# An antibody Fv against a HIT domain-containing protein

The surface covered by this antibody lies on a HIT domain-containing protein from Xanthomonadales. It consists of largely hydrophobic strands, neighboring loops that mix polar and nonpolar groups, and one face of an arginine-bearing helix.

Target sequence: MDANLFALVPTHHYAGIQGNCLVIPRGHYENVLDMPDELGREVFRATRRLAHAMLAAFGCEGISTRQHNGPAGNQDVWHYHLHVFPRYANDGLYGGQKVRYATEERIALAARLRAALP

Starting Fv: VH: DVQLQESGPGLVKPSQSLSLTCSVTGYSTNPFDEDSWIRQFPGNKLEWMGYIIDELEINFNPSLKSRFSITRDTSKNQFFLKLNSVTTEDTATYYCTRFNIFNPDENFWGQGTSVTVSS VL: DIQLTQTTSSLSASLGDRVTISCRASQDIYKNLNWYQQKPDGTVKLLIYYGSNRQSGVPSRFTASGSGRDYSLAISNLEQEDIATYFCQQFYGPPLTFGGGTKLEIK

Folding the sequences together gives this model.
Amino acid sequence: MDANLFALVPTHHYAGIQGNCLVIPRGHYENVLDMPDELGREVFRATRRLAHAMLAAFGCEGISTRQHNGPAGNQDVWHYHLHVFPRYANDGLYGGQKVRYATEERIALAARLRAALP
Amino acid sequence: DVQLQESGPGLVKPSQSLSLTCSVTGYSTNPFDEDSWIRQFPGNKLEWMGYIIDELEINFNPSLKSRFSITRDTSKNQFFLKLNSVTTEDTATYYCTRFNIFNPDENFWGQGTSVTVSS
Amino acid sequence: DIQLTQTTSSLSASLGDRVTISCRASQDIYKNLNWYQQKPDGTVKLLIYYGSNRQSGVPSRFTASGSGRDYSLAISNLEQEDIATYFCQQFYGPPLTFGGGTKLEIK
Repeated sequence: MDANLFALVPTHHYAGIQGNCLVIPRGHYENVLDMPDELGREVFRATRRLAHAMLAAFGCEGISTRQHNGPAGNQDVWHYHLHVFPRYANDGLYGGQKVRYATEERIALAARLRAALP
Repeated sequence: DVQLQESGPGLVKPSQSLSLTCSVTGYSTNPFDEDSWIRQFPGNKLEWMGYIIDELEINFNPSLKSRFSITRDTSKNQFFLKLNSVTTEDTATYYCTRFNIFNPDENFWGQGTSVTVSS
Repeated sequence: DIQLTQTTSSLSASLGDRVTISCRASQDIYKNLNWYQQKPDGTVKLLIYYGSNRQSGVPSRFTASGSGRDYSLAISNLEQEDIATYFCQQFYGPPLTFGGGTKLEIK
């Protein structure tokens, strides 16, 4: 990952969609409107690397990215972050229930992704 | 009342390892807590040594690269510094800090612990 | 690495004065700058985060501004308790770095 960004497995996942990640800038930007173009390019690069790692490590059938910007865009955490999800046919991402990870599960998933990074 | 407290030896001999503990009270561990070590040399210069976020992301000052490690025990609400192969240039006051990247108003410092490296 | 320069290492001022402390970054840091107060006993407190936001409990006589590479901390109506060393710190990216500090003394 680039030095100005980090990625981590968050506290929750949607049922059936384990191994989701957040891509987060070290510096504080409330949402995409405040992001410098240069960091936006780094976010794209990091997302592509994570997507390849997810395909290799989890054997998923696709990748979705998601971000929420502004109140009408459903933003609830006011520090820019991008969600990256490994996807499977009929996995129900939209409308699925959130499930809390065990801490050791988060660590294991992160280790599998780190090992698969190109 | 949130309190961070550094503990460890105040005197270390050259070539040995320095180990410090930061104990946190009054604050339940939250996701994405960033725990850091910062040291202040004689003459007041501050140096960021490194951080650990939620056991998942570790970053550290390249100048300390192979000598420095940081670890965390969430069950005890503690985190740790280890600095190998110390020299007199590692004489400093060592501070621990806790920051949450999603709650920027929560920035806490320990009181600092003085460490002298001397034969 | 991003270097922060506080060109003034020491200031002397009288009670009730206004002083300004400057911090210049070696590159644009997009307001990712904190200001800290270190009391003579070594205690460090956050004063300003994200370039201009006062931490809860910090008196309104502390104000800060800046963008790009140039940042400043202003202290108005100086009081005895303001005797301290003031540091800027960037958090745009690692390694996280600090200014050299500005020591404020009251005549």

Structures and binding outcomes alike are computed, and nothing here comes from measurement. Antibody residues carry the prefix HC (heavy chain) or LC (light chain), and unprefixed residues belong to the target. Numbering is sequential along each chain. Every mutant is made from, and compared with, the best design so far, called the template.

## CDR-L3, CDR-H2 and CDR-H3

LC F91Y with LC Y92W is predicted to weaken binding greatly. In the template, LC Phe91 rests on Gly27 and LC Tyr92 on Leu39. Both replacements are bulkier and might crowd these contacts, but the mutant cannot be placed reliably on the target, so the cause is uncertain.

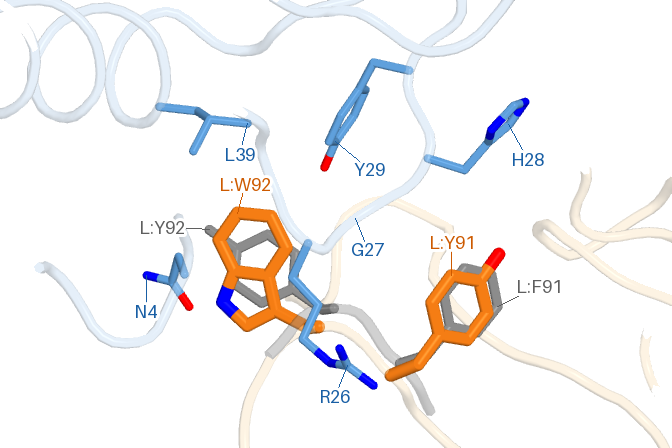
LC F91Y and LC Y92W near target Gly27 and Leu39, with old side chains gray, new ones orange and target residues blue. Here and below, any dashes link polar atoms that lie close in one sampled model; some don't hold up in repeat predictions, and the text doesn't count them.

HC L56T with LC F91S scores about level with the template, which is retained. HC Leu56 lies against Leu8, Arg106 and Ile107, its backbone hydrogen-bonded to Arg114, whereas threonine meets only Arg114. LC Ser91 merely grazes Arg26 and Gly27. New contacts elsewhere, including HC Phe32 with Ile24, may compensate.

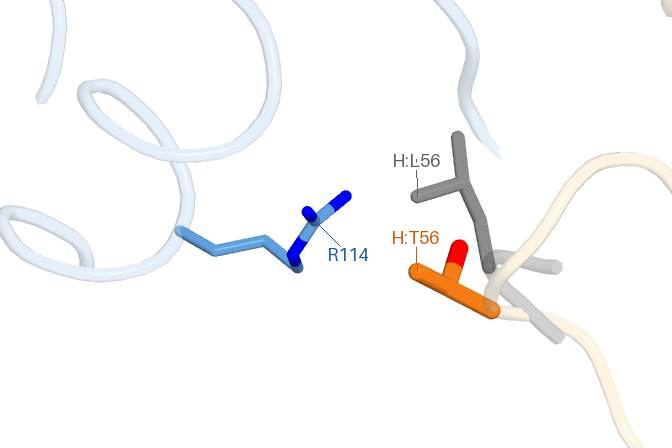
HC L56T beside target Arg114, with the old binder overlaid on the new pose.

HC F99L with HC F102G brings a large predicted loss. HC Phe99 hardly reaches Arg26, but HC Phe102 nestles against Ile24, Val77 and His79. Removing that ring is the likelier cause, although the substitutions are not separated and the mutant yields no dependable pose.

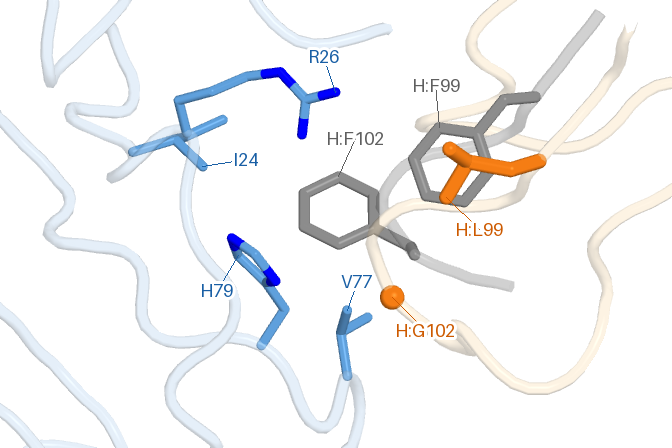
HC F99L and HC F102G with target Ile24, Arg26, Val77 and His79.

HC E57F with LC F91R is computed to be unfavorable. HC Phe57 adds Met1 and Ala7 to the glutamate's contact with Phe6, but LC Arg91 puts a positive charge near Arg26. The pose shifts, and HC Leu56 leaves Leu8, Arg106 and Ile107. Repulsion and lost packing plausibly outweigh the added aromatic surface.

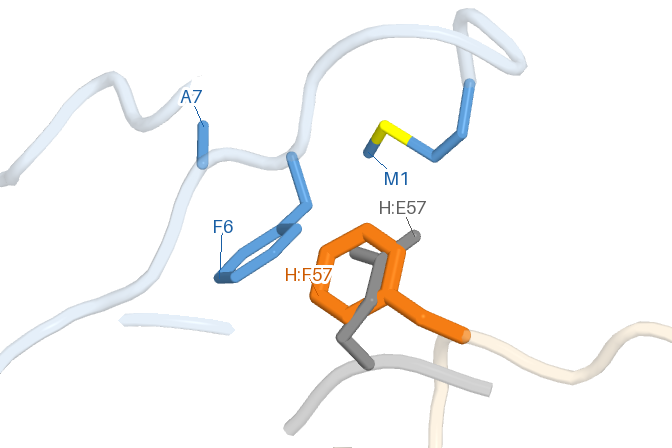
HC E57F with target Met1, Phe6 and Ala7.

The mutant carrying HC L56I and LC P94L scores below the template. Isoleucine keeps Leu8 and the backbone bond to Arg114 while exchanging Arg106 and Ile107 for Ala110. LC Leu94 preserves proline's contact with Ala3, adds a backbone hydrogen bond there and reaches Arg26. These contacts do not clearly explain the loss.

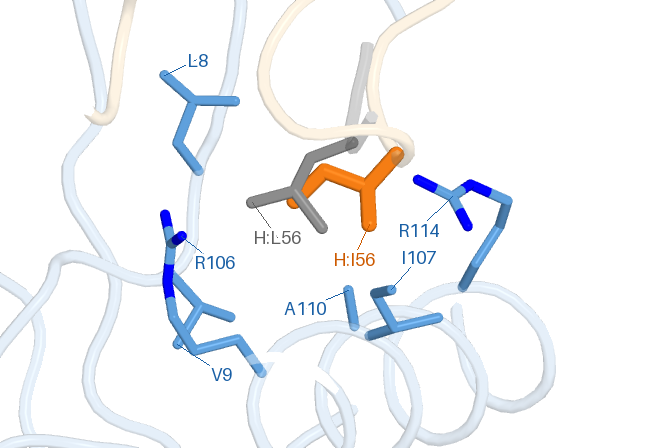
HC L56I among target Leu8, Arg106, Ile107, Ala110 and Arg114.

## The heavy chain along Phe6 to Thr11

HC D54S with HC E57T is predicted to strengthen binding, and both substitutions enter the template. Serine gives up the aspartate's salt bridge to Arg106 and finds no steady partner. HC Thr57 stays on Phe6 and gains a hydrogen bond from its backbone to Arg114. As the pose shifts, the HC Glu55 backbone also bonds to Arg114, and the backbones of HC Leu56 and Val9 pair. Smaller, neutral side chains may let the loop's main chain settle against the target.

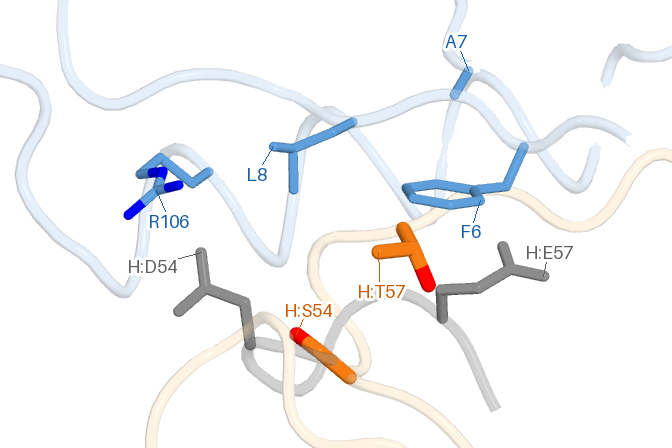
HC D54S and HC E57T with target Phe6, Ala7, Leu8 and Arg106.

HC P31E with HC I53L gives a predicted gain and becomes the template. Neither old residue has a persistent contact in the preceding template. In the shifted pose, HC Glu31 lies along Leu8, Pro10 and Thr11, hydrogen-bonding to both the side chain and backbone of Thr11, while HC Leu53 meets Phe6. HC Phe32 gains Leu22 and Ile24, though HC Leu56 loses Val9, Arg106 and Ile107. The polar anchor and the hydrophobic cover could both contribute.

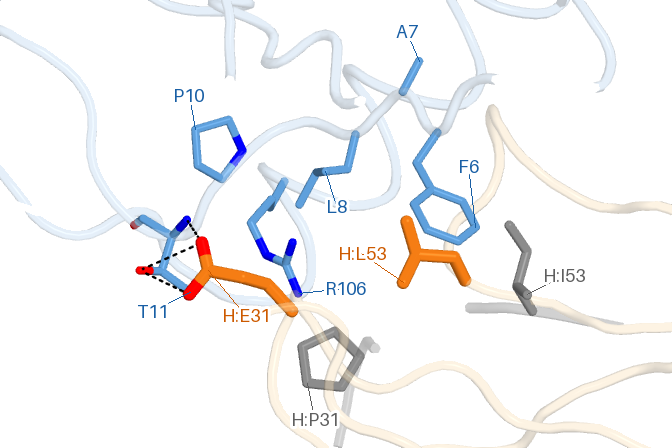
HC P31E and HC I53L with target Phe6, Leu8, Pro10 and Thr11.

## The Gly27 to Tyr29 loop and the hydrophobic face

LC N32F with LC Y50F is far inferior by the score. LC Asn32 sits on Gly27 and hydrogen-bonds to Tyr29 and the His28 backbone, while LC Tyr50 leans on His28. Phenylalanine cannot reproduce the amide's bonds, which suggests a cause, but no trustworthy pose emerges for the mutant.

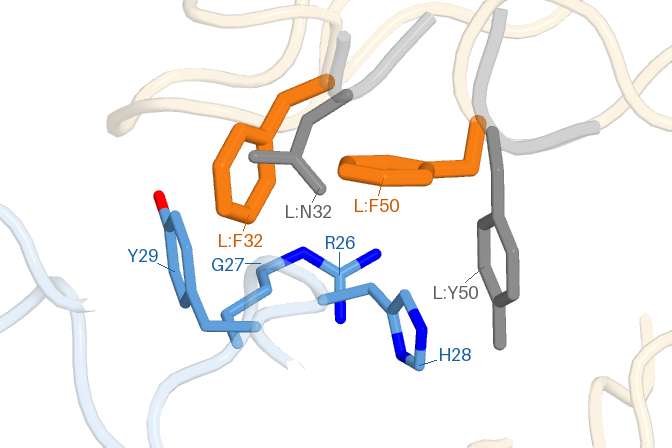
LC N32F and LC Y50F near target Gly27, His28 and Tyr29, with the mutant overlaid on the earlier design's pose.

HC L56W with HC I101V is predicted to weaken binding. Tryptophan keeps leucine's contacts with Ala7, Leu8, Leu113 and Arg114 and adds Ala110. Valine retains Phe6 but trades Ile24 for His79. Elsewhere, HC Thr57 loses a hydrogen bond to the Ala7 backbone and HC Tyr51 leaves Phe6, so the new packing may come at its neighbors' expense.

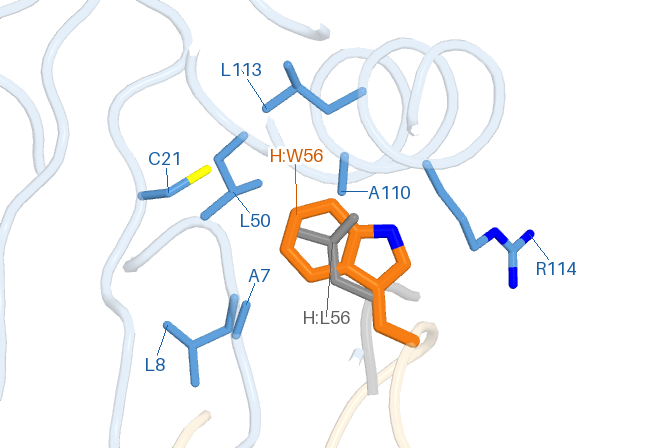
HC L56W among target Ala7, Leu8, Ala110, Leu113 and Arg114.

## Around Phe6 and Arg26

HC Y51W with HC L53Y scores far below the template. HC Tyr51 spans Phe6 and Arg26, whereas tryptophan touches only Arg26. HC Tyr53 remains on Phe6 and adds a hydrogen bond to Arg26. The larger side chains may fit poorly together, but such modest contact changes leave the size of the loss unexplained.

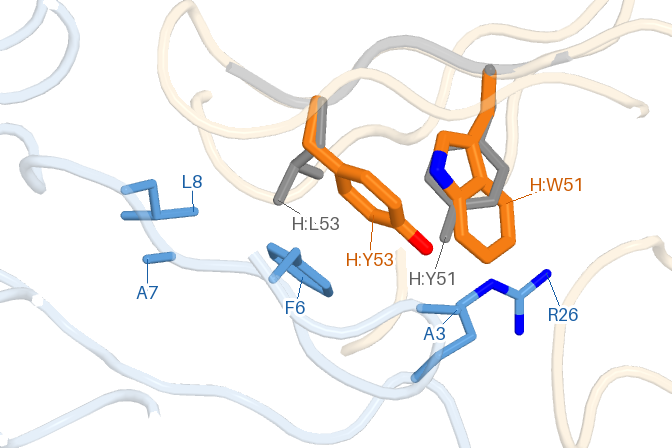
HC Y51W and HC L53Y around target Phe6 and Arg26.

Combining HC L53A with LC Y30V produces a predicted loss. Alanine still reaches Phe6, and LC Val30 keeps Tyr29 but lacks the tyrosine's contact with Pro36. Both offer less nonpolar surface, which a new salt bridge between HC Glu55 and Arg106 apparently fails to offset.

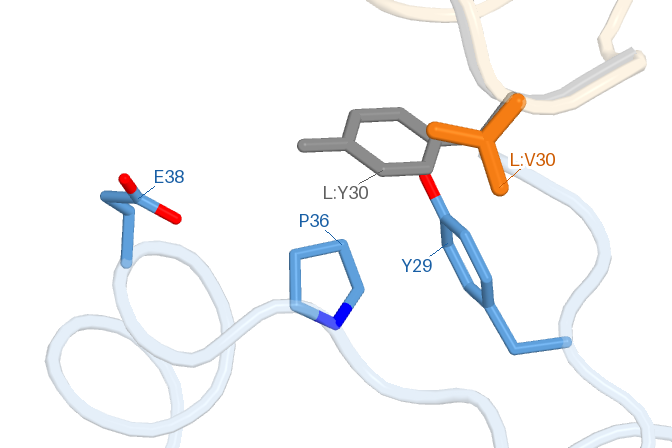
LC Y30V with target Tyr29, Pro36 and Glu38.

HC Y51R with LC Y50S is computed to be strongly unfavorable. Arginine keeps the tyrosine's partners and hydrogen-bonds to the backbones of Ala3 and Leu5, but its charge lies close to Arg26. LC Ser50 only brushes His28, where a ring had rested. Either the repulsion or the lost packing could be responsible.

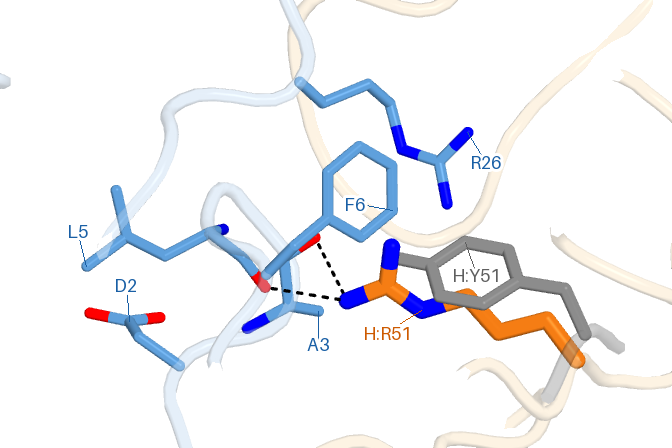
HC Y51R near target Ala3, Leu5, Phe6 and Arg26.

HC Y51G with LC L96E is superior by the score, and both are carried forward. Glycine abandons the tyrosine's contacts with Phe6 and Arg26, while LC Glu96 replaces leucine's nonpolar contact with Arg26 by a salt bridge. HC Asn59 now hydrogen-bonds to that arginine, and LC Pro94 rests against it. Removing the ring may make room for partners better suited to a guanidinium group.

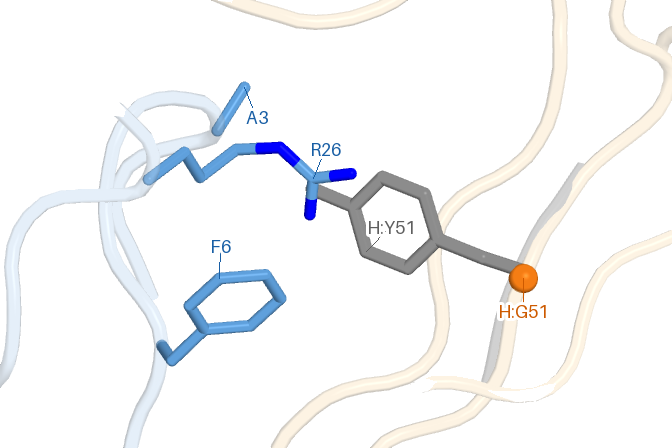
HC Y51G with target Ala3, Phe6 and Arg26.

## CDR-H2 between strand and helix

HC L53F with HC L56T is predicted to weaken binding sharply. Phenylalanine adds Leu8 to the existing Phe6 contact. Threonine hydrogen-bonds to Arg114 but surrenders leucine's hold on Ala7, Leu8 and Leu113, and the bonds from HC Ser54 to Ala7 and HC Asn59 to Arg26 disappear. The earlier mutant containing HC L56T scores level with its template, so any cost of threonine seems to depend on the pose or the accompanying substitution.

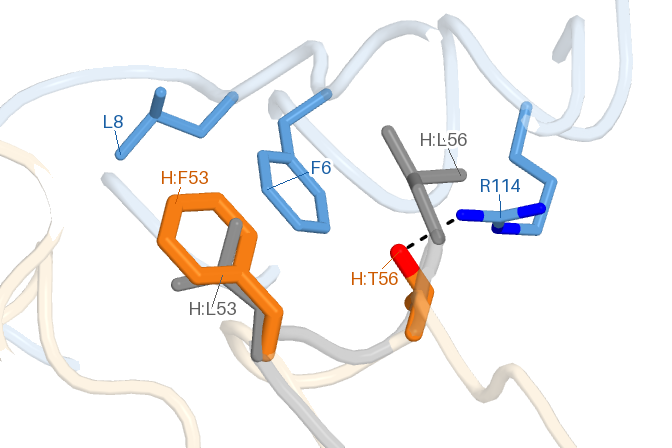
HC L53F and HC L56T with target Phe6, Leu8 and Arg114, the old binder overlaid on the new pose.

HC E55D with HC N59D gives a large predicted loss. The shorter HC Asp55 forfeits the salt bridge to Arg106, instead meeting Leu8 and hydrogen-bonding to Val9 and Arg114. HC Asp59 turns a hydrogen bond with Arg26 into a salt bridge. Meanwhile HC Glu31 loses Leu8 and Pro10, and HC Ser54 its bond to Ala7, so disruption along the strand may outweigh the new ion pair.

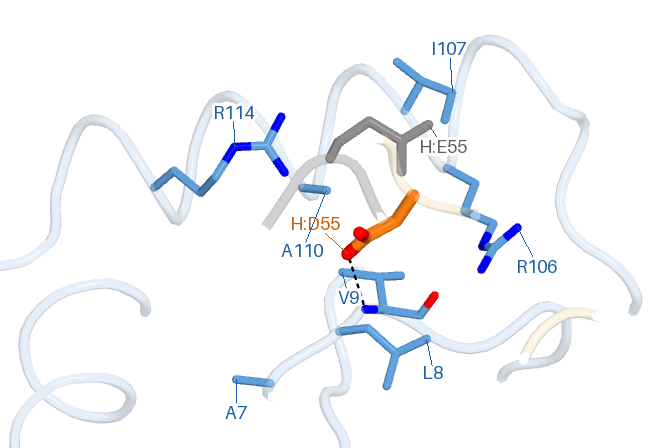
HC E55D near target Leu8, Val9, Arg106 and Arg114, with the old binder superposed on the new pose.

The pair HC T57E and LC P94L scores far below the template. Glutamate preserves threonine's Phe6 contact and bond to the Ala7 backbone, and leucine, like proline, touches Ala3 and Arg26. The direct contacts explain little, but HC Ser54 loses Ala7 and Leu8, and HC Glu31 loses Leu8, suggesting an indirect cost.

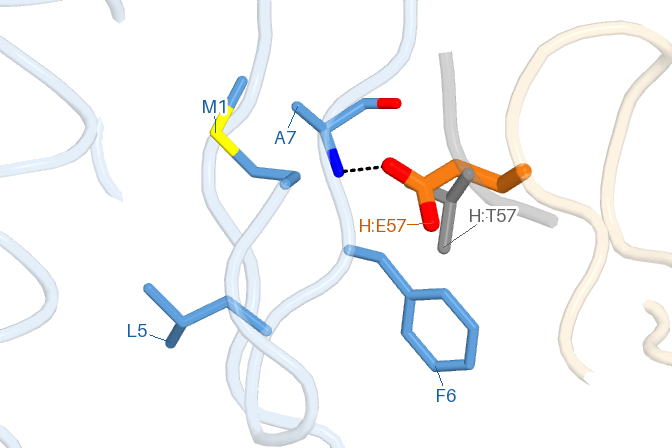
HC T57E with target Met1, Leu5, Phe6 and Ala7.

HC E55F with LC F91D is computed to be highly unfavorable. HC Phe55 lies on Ala110 and Ala111, its backbone bonded to Arg114, but cannot keep the Arg106 salt bridge. LC Asp91 gives up Gly27 and scarcely reaches Arg26. The lost ion pair and a poorly partnered carboxylate may both matter.

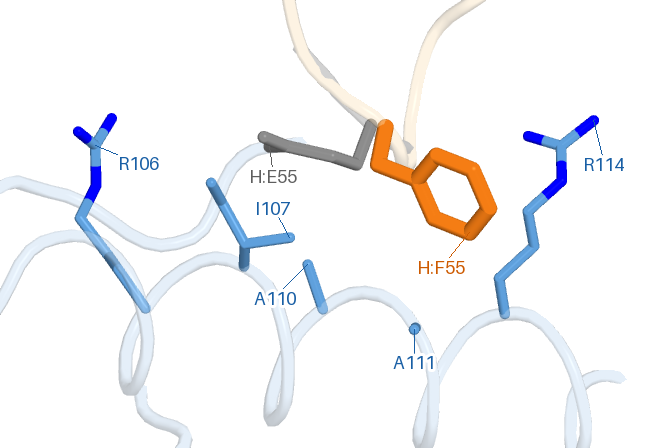
HC E55F beside target Arg106, Ala110, Ala111 and Arg114.

## The interface as a whole

The best design combines HC P31E, Y51G, I53L, D54S and E57T with LC L96E, and it scores far above the starting Fv.

Final Fv: VH: DVQLQESGPGLVKPSQSLSLTCSVTGYSTNEFDEDSWIRQFPGNKLEWMGGILSELTINFNPSLKSRFSITRDTSKNQFFLKLNSVTTEDTATYYCTRFNIFNPDENFWGQGTSVTVSS VL: DIQLTQTTSSLSASLGDRVTISCRASQDIYKNLNWYQQKPDGTVKLLIYYGSNRQSGVPSRFTASGSGRDYSLAISNLEQEDIATYFCQQFYGPPETFGGGTKLEIK

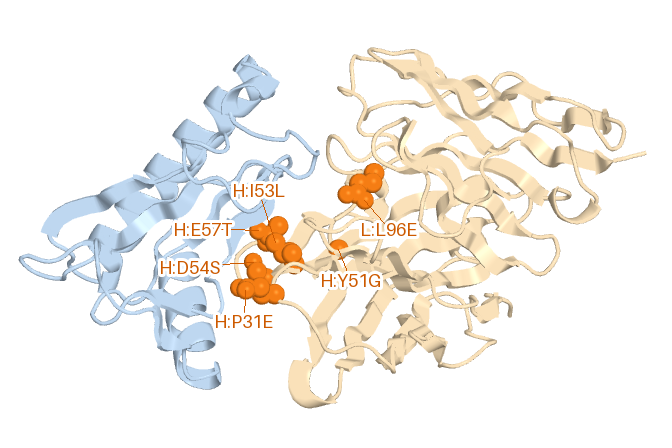
The final complex, with the target pale blue, the binder pale orange and side chains that differ from the start as orange spheres.

Because the substitutions come in pairs, preferences at single positions remain inferences. The predictions favor hydrophobic cover over the strands: HC Leu53 and HC Ile101 on Phe6, HC Leu56 between Leu8 and the helix, and the rings of HC Phe32 and HC Phe102 around Ile24. Small hydroxyl-bearing residues, HC Ser54 and HC Thr57, suit the Ala7 backbone.

Around this core they favor glutamates with definite partners: HC Glu31 for Thr11, HC Glu55 for Arg106, and HC Glu34 and LC Glu96 for Arg26, with HC Gly51 leaving space. LC Asn32 supplies hydrogen bonds to the Gly27 to Tyr29 loop, flanked by the aromatic LC Tyr30, LC Tyr50 and LC Phe91.

The predictions disfavor mutants that place positive charge near Arg26, add larger aromatic side chains to CDR-H2, exchange LC Pro94 for leucine, or remove the HC Phe102 ring or the LC Asn32 amide. An added contact alone does not assure a predicted gain, since it can displace others nearby.